User: The target is a DUF4314 domain-containing protein from Spirochaetota.

Target sequence: MDYECDSTLAELKKRFPAGALVELVKMEDGDSPPMGAKGEVLHVDALGTVHVLWETGSTLGIIPSVDEIRLVSEAQGGGNG

Starting nanobody: QVQLQESGGGLVQSGGSLRLSCAASRNDIIIYRMGWYRQAPGNQRELVASIYPDGFPSYVDSVKGRFTISRDIAENTVYLQMNSLNPEDTAVYYCKGSVVENGKRQSYWGKGTQVTVSS

Folding the sequences together gives this model.
Amino acid sequence: MDYECDSTLAELKKRFPAGALVELVKMEDGDSPPMGAKGEVLHVDALGTVHVLWETGSTLGIIPSVDEIRLVSEAQGGGNG
Amino acid sequence: QVQLQESGGGLVQSGGSLRLSCAASRNDIIIYRMGWYRQAPGNQRELVASIYPDGFPSYVDSVKGRFTISRDIAENTVYLQMNSLNPEDTAVYYCKGSVVENGKRQSYWGKGTQVTVSS
Repeated sequence: MDYECDSTLAELKKRFPAGALVELVKMEDGDSPPMGAKGEVLHVDALGTVHVLWETGSTLGIIPSVDEIRLVSEAQGGGNG
Repeated sequence: QVQLQESGGGLVQSGGSLRLSCAASRNDIIIYRMGWYRQAPGNQRELVASIYPDGFPSYVDSVKGRFTISRDIAENTVYLQMNSLNPEDTAVYYCKGSVVENGKRQSYWGKGTQVTVSS
């Protein structure tokens, strides 16, 4: 795991850092949050799973080869940073 | 195809302990997430605990501090150590494993093992 000089893993960690807000686009799992659910990235593990705390309370992780999330554009809500 | 087999259920007195085990029929594939769910009569099946290969666990609030999930990655086996059991823990406990097959997520369930906690 630590031996992987994996540019894909590094790109995932860069794109989905802890705290990033994401939206669920595709996941075919009976325990999936609804499509469109929002979540906060917890971390990306060594296998490339993106761990997310979903608004539903689920922590079901994203497997990028088969699931899809998108970054939620951070809108400046209400003008209070 | 992956088959999951639970063991370790039974009847135990309140305050007691049980250890559940769930073994996958194969150890030549990555099971990205293994977990335990439970269903009491009249209730929906609920997640109890889950664990990823890196040891990242999740627990429902009602079992935190009492239950511990762990797994043996090489044997594709997951365990649930259940301590300080109370009658509210009575349920059928199901093992679930998630894999990627043919470019798709696939989940497999065990048949379930009964846990009964007497007062």

All structures and binding outcomes here are computed predictions, not measurements.

Numbering each chain sequentially, how does I30P/P53L alter recognition? The binder's Ile30 in CDR1 grazes the target's Leu47, and its Pro53 in CDR2 packs against that leucine.

Advisor: Predicted recognition is essentially unchanged, so the starting design remains the baseline. Leu53 keeps the nonpolar contact with Leu47, while Pro30 makes no lasting contact.

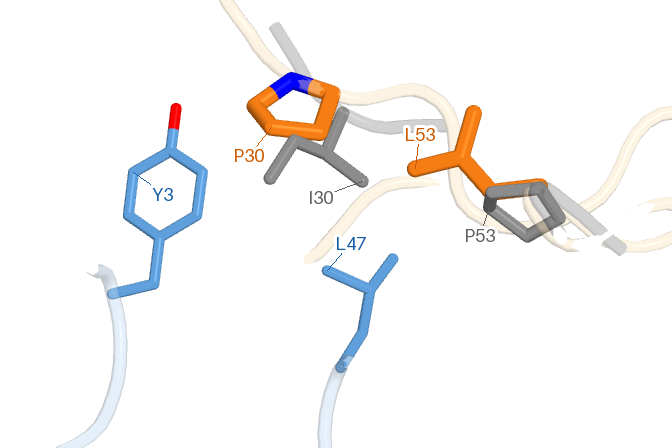
I30P/P53L near target Tyr3 and Leu47, with old side chains gray, new ones orange and target residues blue. Throughout, dashed lines are the polar contacts of just the one model drawn; the description keeps to bonds found in a majority of the models.

User: Would F56L/V100I disrupt binding? Phe56 in CDR2 lies against target Leu42, His43 and His51, and Val100 in CDR3 against target Ile63 and Val66.

Advisor: Yes, predicted binding suffers, and the mutant has no reliable placement. Both substitutions stay hydrophobic, so shape may matter, perhaps a flat ring against the histidines.

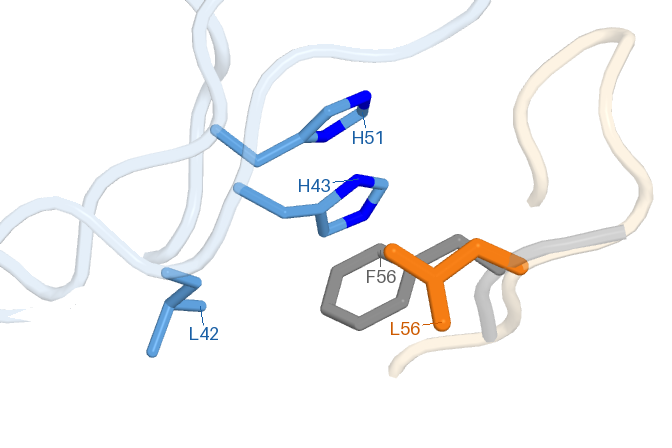
F56L with target Leu42, His43 and His51.

User: Would Y52E/V100E give a firmer hold? Tyr52 in CDR2 packs against target Thr49 and His51 and hydrogen-bonds to the Gly61 backbone, while Val100 touches Ile63 and Val66.

Advisor: No, the predicted hold is weaker, with no clear binding position. Carboxylates probably make poor replacements for these packing side chains, especially against an acidic target.

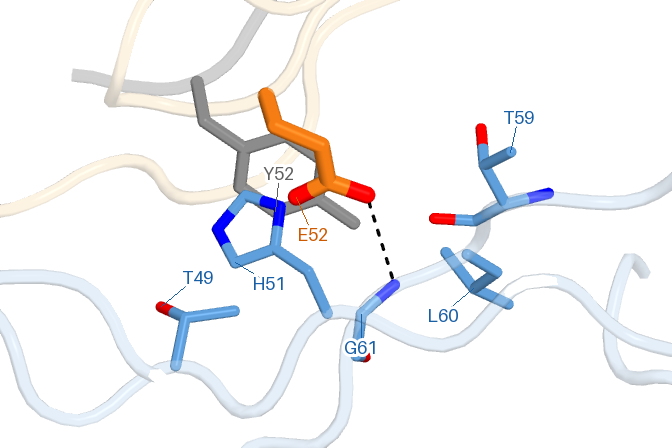
Y52E with target Thr49, His51 and Gly61.

User: How does D54T/F56H affect recognition? Asp54 in CDR2 hydrogen-bonds to target His43 but presses against the like-charged Asp45. Phe56 covers Leu42, His43 and His51.

Advisor: Predicted recognition is about the same, and the baseline stays. Thr54 hydrogen-bonds to Asp45, but His56 packs only against His43, and the binder's Ser58 loses its hydrogen bond to target Thr59. Relief from repulsion may offset the lost contacts.

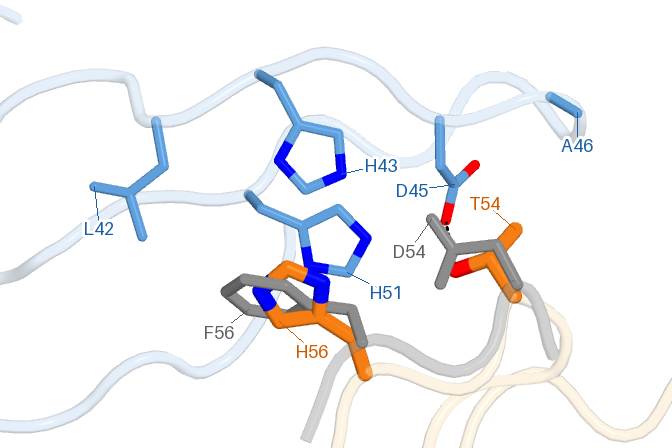
D54T/F56H with target Leu42, His43, Asp45 and His51.

User: Would Y32K/P53R disrupt binding? Tyr32 in CDR1 rests on target Ile63, and Pro53 on Leu47.

Advisor: Yes, binding is predicted to weaken. Lys32 and Arg53 reach the same partners, but those are hydrophobic and presumably offer little compensation for shielding a charge from water.

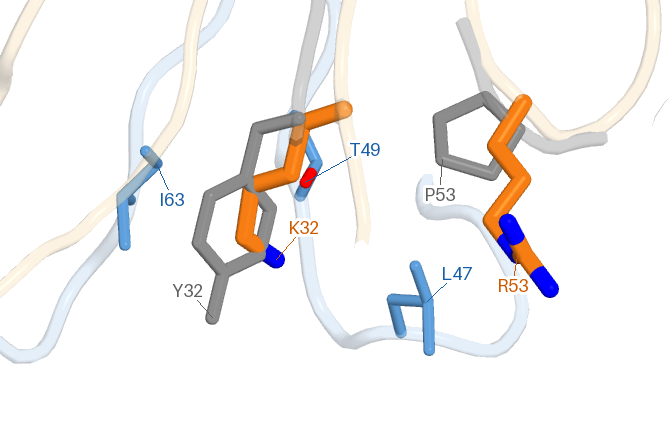
Y32K/P53R with target Leu47, Thr49 and Ile63.

User: Would the binder hold more firmly with D54T/Q106R? Asp54 sits against target His43 and Asp45, while Gln106 in CDR3 has no regular partner.

Advisor: Yes, more firmly in the prediction, and this becomes the baseline. Thr54 packs against Asp45 and hydrogen-bonds to it, plausibly turning repulsion into attraction, this time with Phe56 intact. Arg106 makes no lasting contact, though its charge could help at a distance.

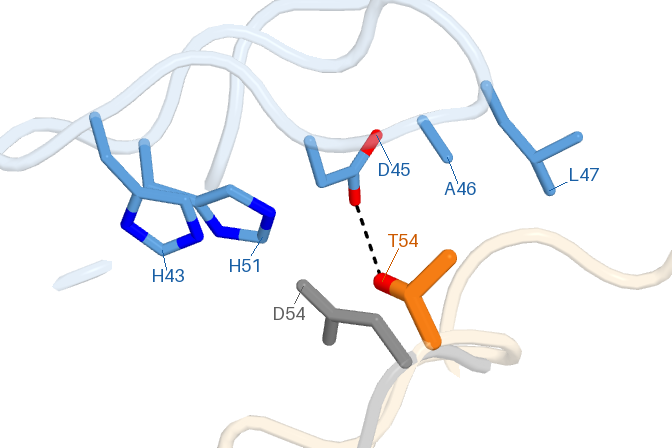
D54T with target His43, Asp45 and Leu47.

User: What does Y32V/Y52H do to recognition? Tyr32 contacts target Ile63, and Tyr52 contacts Thr49, His51 and Gly61.

Advisor: Predicted recognition worsens sharply, and the mutant cannot be placed with confidence. Both replacements are smaller, and histidine probably cannot reproduce tyrosine's combination of packing and reach to the target backbone.

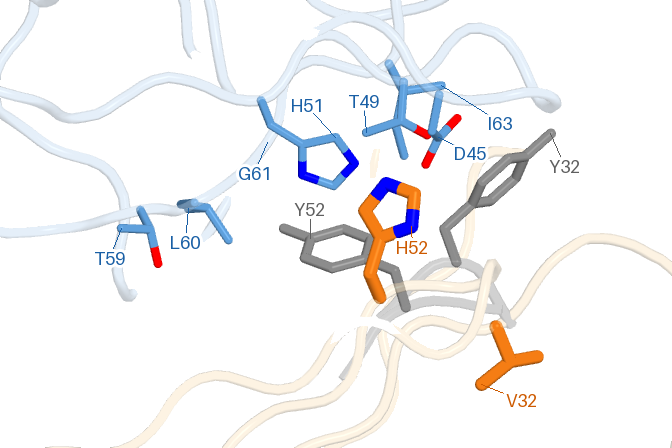
Y32V/Y52H overlaid on the earlier design's pose, with target Thr49, His51, Gly61 and Ile63.

User: Would P53L/P57T disturb binding? Pro53 touches target Leu47, while Pro57, also in CDR2, has no consistent contact.

Advisor: No, it enhances predicted binding, and both substitutions join the baseline. Leu53 still packs against Leu47, Thr57 finds no regular partner, and the binder's Val100 loses touch with target Val66. These contacts don't explain the gain. Removing the prolines might let the loop settle better, although P53L brings no gain in its earlier pairing with I30P.

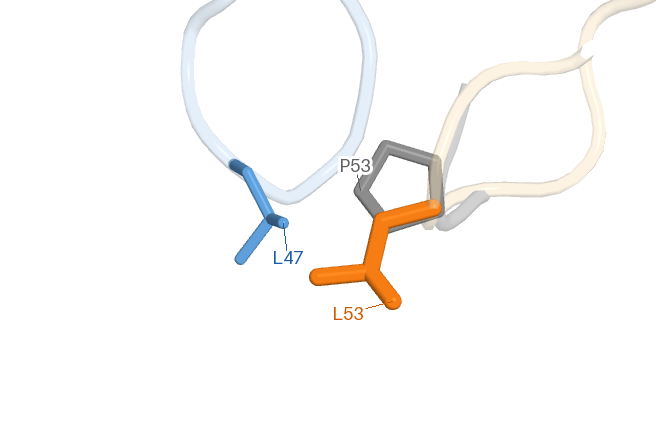
P53L with target Leu47.

User: Would Y52E/T54Y/K96N tighten the hold? Tyr52 engages target Thr49, His51 and Gly61, and Thr54 meets Asp45 and Leu47. Lys96 in CDR3 forms salt bridges with target Asp29 and Asp31.

Advisor: No, the predicted hold is far weaker, with no dependable pose. Glutamate again removes the ring at 52, and Tyr54 may crowd its site, but the three effects cannot be separated.

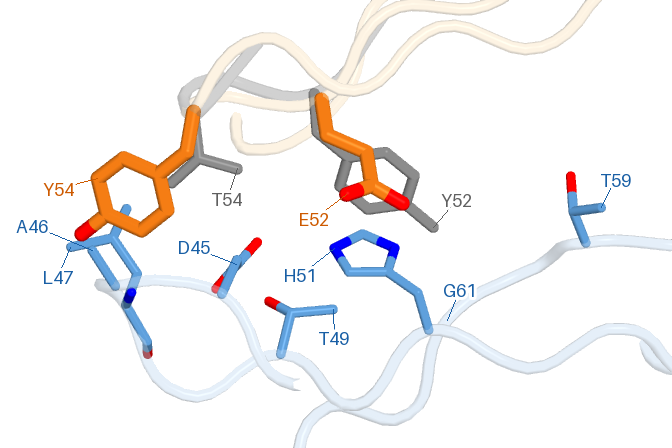
Y52E/T54Y overlaid on the earlier design's pose, with target Asp45, Leu47, Thr49 and His51.

User: How does Y52R/G103N alter recognition? Tyr52 has those same contacts, and Gly103 in CDR3 just brushes target Val66.

Advisor: Predicted recognition is much worse, and the binding position is uncertain. With both charges now tried at 52, the missing tyrosine looks a likelier cause than the sign of the charge. Asn103 could also strain its loop.

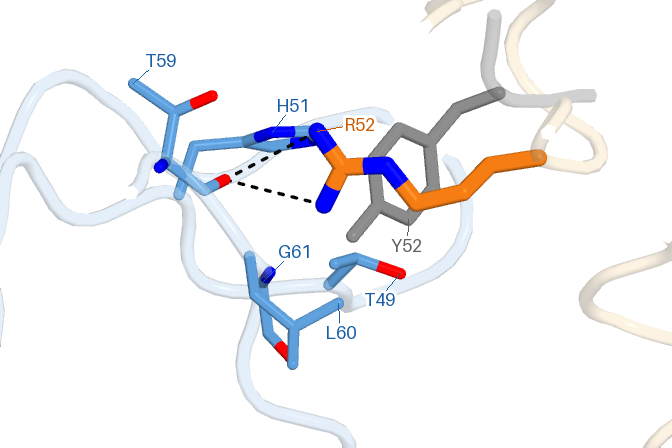
Y52R with target Thr49, His51 and Gly61.

User: Would I29V/I30P/K96N disrupt binding? The binder's Ile29 and Ile30 in CDR1 make no sustained contact in this baseline, while Lys96 pairs with target Asp29 and Asp31.

Advisor: No, predicted binding improves, and all three substitutions are carried forward. None of the new residues touches the target consistently, so contacts leave the gain unexplained. The Lys96 salt bridges appear dispensable here, perhaps because they barely repay the cost of shedding water.

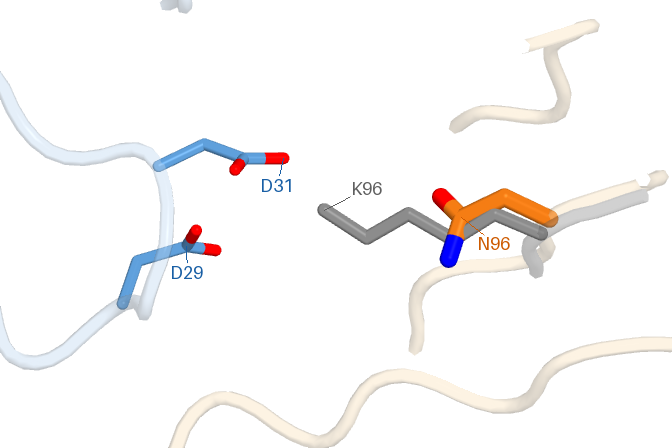
K96N with target Asp29 and Asp31.

User: Would Y52L/F56L hold the target more firmly? Tyr52 meets target Thr49, His51 and Gly61, while Phe56 now packs against Thr59 as well as Leu42, His43 and His51.

Advisor: No, far less firmly in the prediction, and no convincing complex emerges. Leucine supplies neither a flat ring nor a hydroxyl, suggesting that hydrophobicity alone is insufficient around His51.

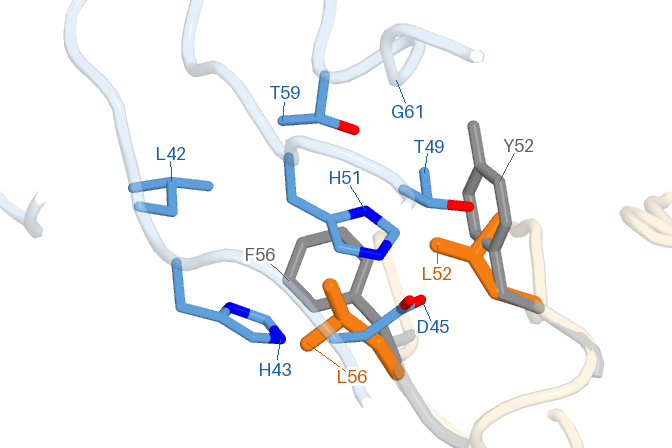
Y52L/F56L overlaid on the earlier design's pose, with target Leu42, His43, Thr49 and His51.

User: How does Y52Q/R105H change recognition? Both Tyr52 and CDR3's Arg105 hydrogen-bond to the target's Gly61 backbone. Arg105 also packs against target Met27 and forms salt bridges with Asp29 and Asp67.

Advisor: Predicted recognition drops steeply, leaving the pose unresolved. Histidine is short and mostly neutral, so it probably cannot bridge those aspartates, though losing Tyr52 might suffice to explain the drop.

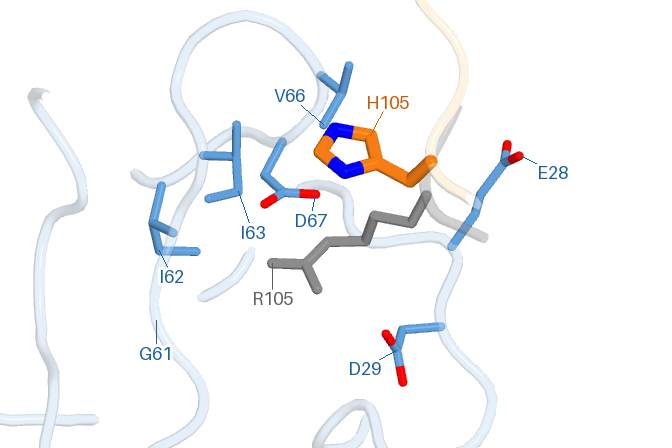
R105H overlaid on the earlier design's pose, with target Asp29, Gly61 and Asp67.

User: Would P30R/T54D disrupt binding? Pro30 has no regular partner, while Thr54 hydrogen-bonds to target Asp45 and packs against Leu47.

Advisor: Yes, predicted binding is badly disrupted. Arg30 only skims Leu47. Asp54 regains its hydrogen bond to His43 but again faces Asp45, and that repulsion is the likely cost.

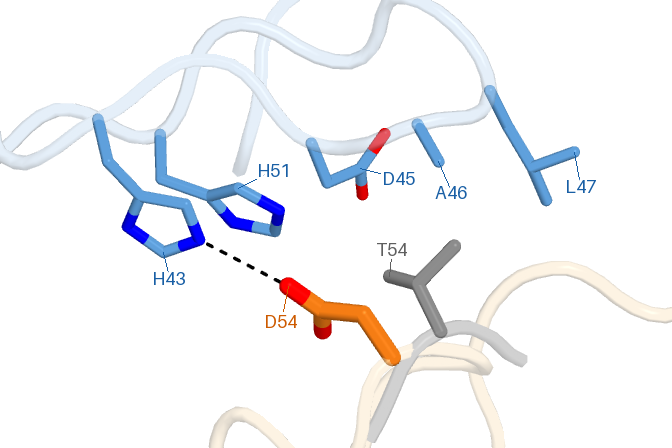
T54D with target His43, Asp45 and Leu47.

User: Would the reversions P30I/T54D/R106Q give a firmer hold? Of the residues replaced, only Thr54 consistently touches the target, at Asp45 and Leu47.

Advisor: No, the predicted hold is much looser. Ile30 and Gln106 make no lasting contacts, and Asp54 sits beside Asp45 without even the His43 hydrogen bond, again implicating like charges.

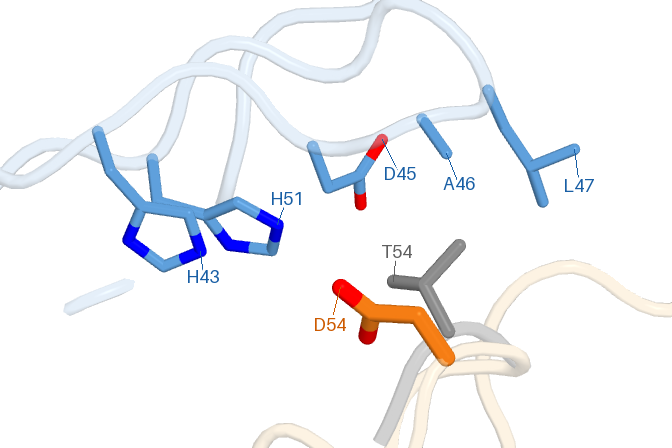
T54D with target His43, Asp45 and Leu47.

User: What happens to recognition with Y32F/Y52M/F56S? Tyr32 rests on target Ile63, while Tyr52 and Phe56 cover the patch around His51.

Advisor: Predicted recognition deteriorates greatly, with no trustworthy pose. Phe32 keeps its ring, so the loss of both CDR2 aromatics seems the likelier cause.

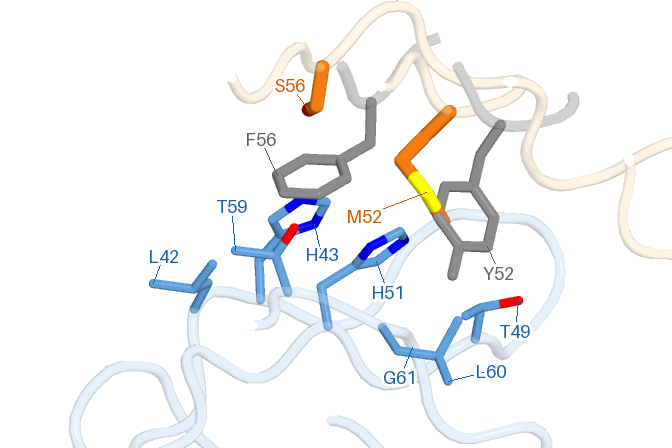
Y52M/F56S with target Leu42, His43, Thr49 and His51.

User: Would L53S/T54D disturb binding? Leu53 and Thr54 both pack against target Leu47, and Thr54 hydrogen-bonds to Asp45.

Advisor: Yes, predicted binding falls a long way. Ser53 hardly reaches Leu47, and Asp54 bonds to His43 while crowding Asp45. Thinner packing and repulsion probably both contribute.

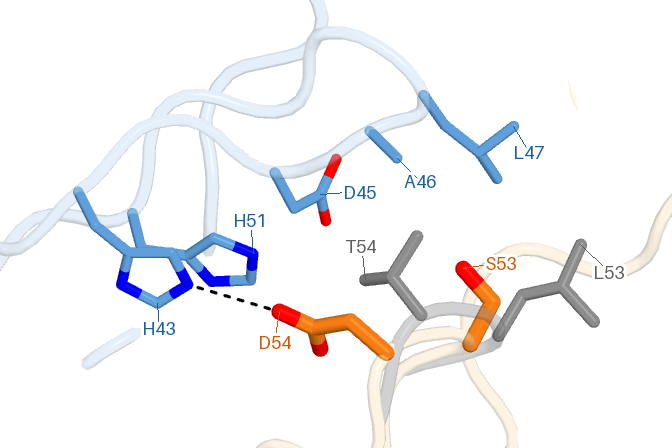
L53S/T54D with target His43, Asp45 and Leu47.

User: Which design is best overall, and what does this target want?

Advisor: The best carries I29V/I30P/P53L/D54T/P57T/K96N/Q106R. Its predicted binding is far better than the starting design's, with moderate confidence in the interface.

Final sequence: QVQLQESGGGLVQSGGSLRLSCAASRNDVPIYRMGWYRQAPGNQRELVASIYLTGFTSYVDSVKGRFTISRDIAENTVYLQMNSLNPEDTAVYYCNGSVVENGKRRSYWGKGTQVTVSS

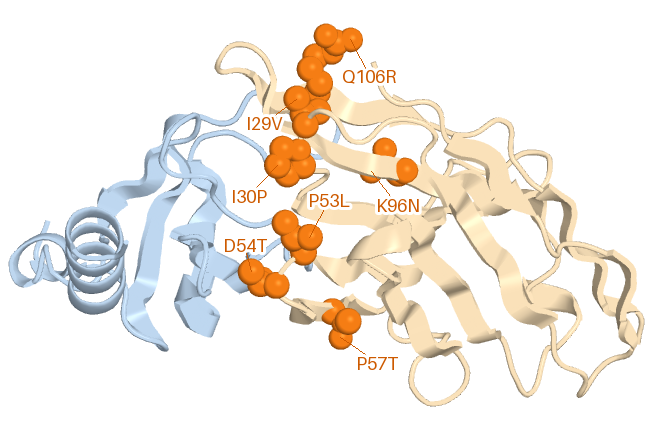
The final complex, with the target pale blue, the binder pale orange and the substituted side chains as orange spheres.

The predictions favor a CDR2 with tyrosine at 52, packing against target Thr49 and His51 and bonding to the Gly61 backbone, and phenylalanine at 56, covering Leu42, His43, His51 and Thr59. Every mutant lacking Tyr52 fares worse, though each carries other substitutions too. Position 53 suits a nonpolar residue against Leu47, and 54 a small, neutral hydrogen-bond donor such as threonine against Asp45.

Elsewhere, the best model keeps the binder's Tyr32 on target Ile63, Arg33 on Leu60, Tyr37 bonded to Asp31 and Ser58 to Thr59. In CDR3, Arg105 bridges target Asp29 and Asp67 and Lys104 pairs with Glu28, while a charge at 96 appears unnecessary.

The predictions argue against aspartate at 54, charged side chains on the hydrophobic spots at Leu47 and Ile63, and giving up the aromatic rings at 52 and 56.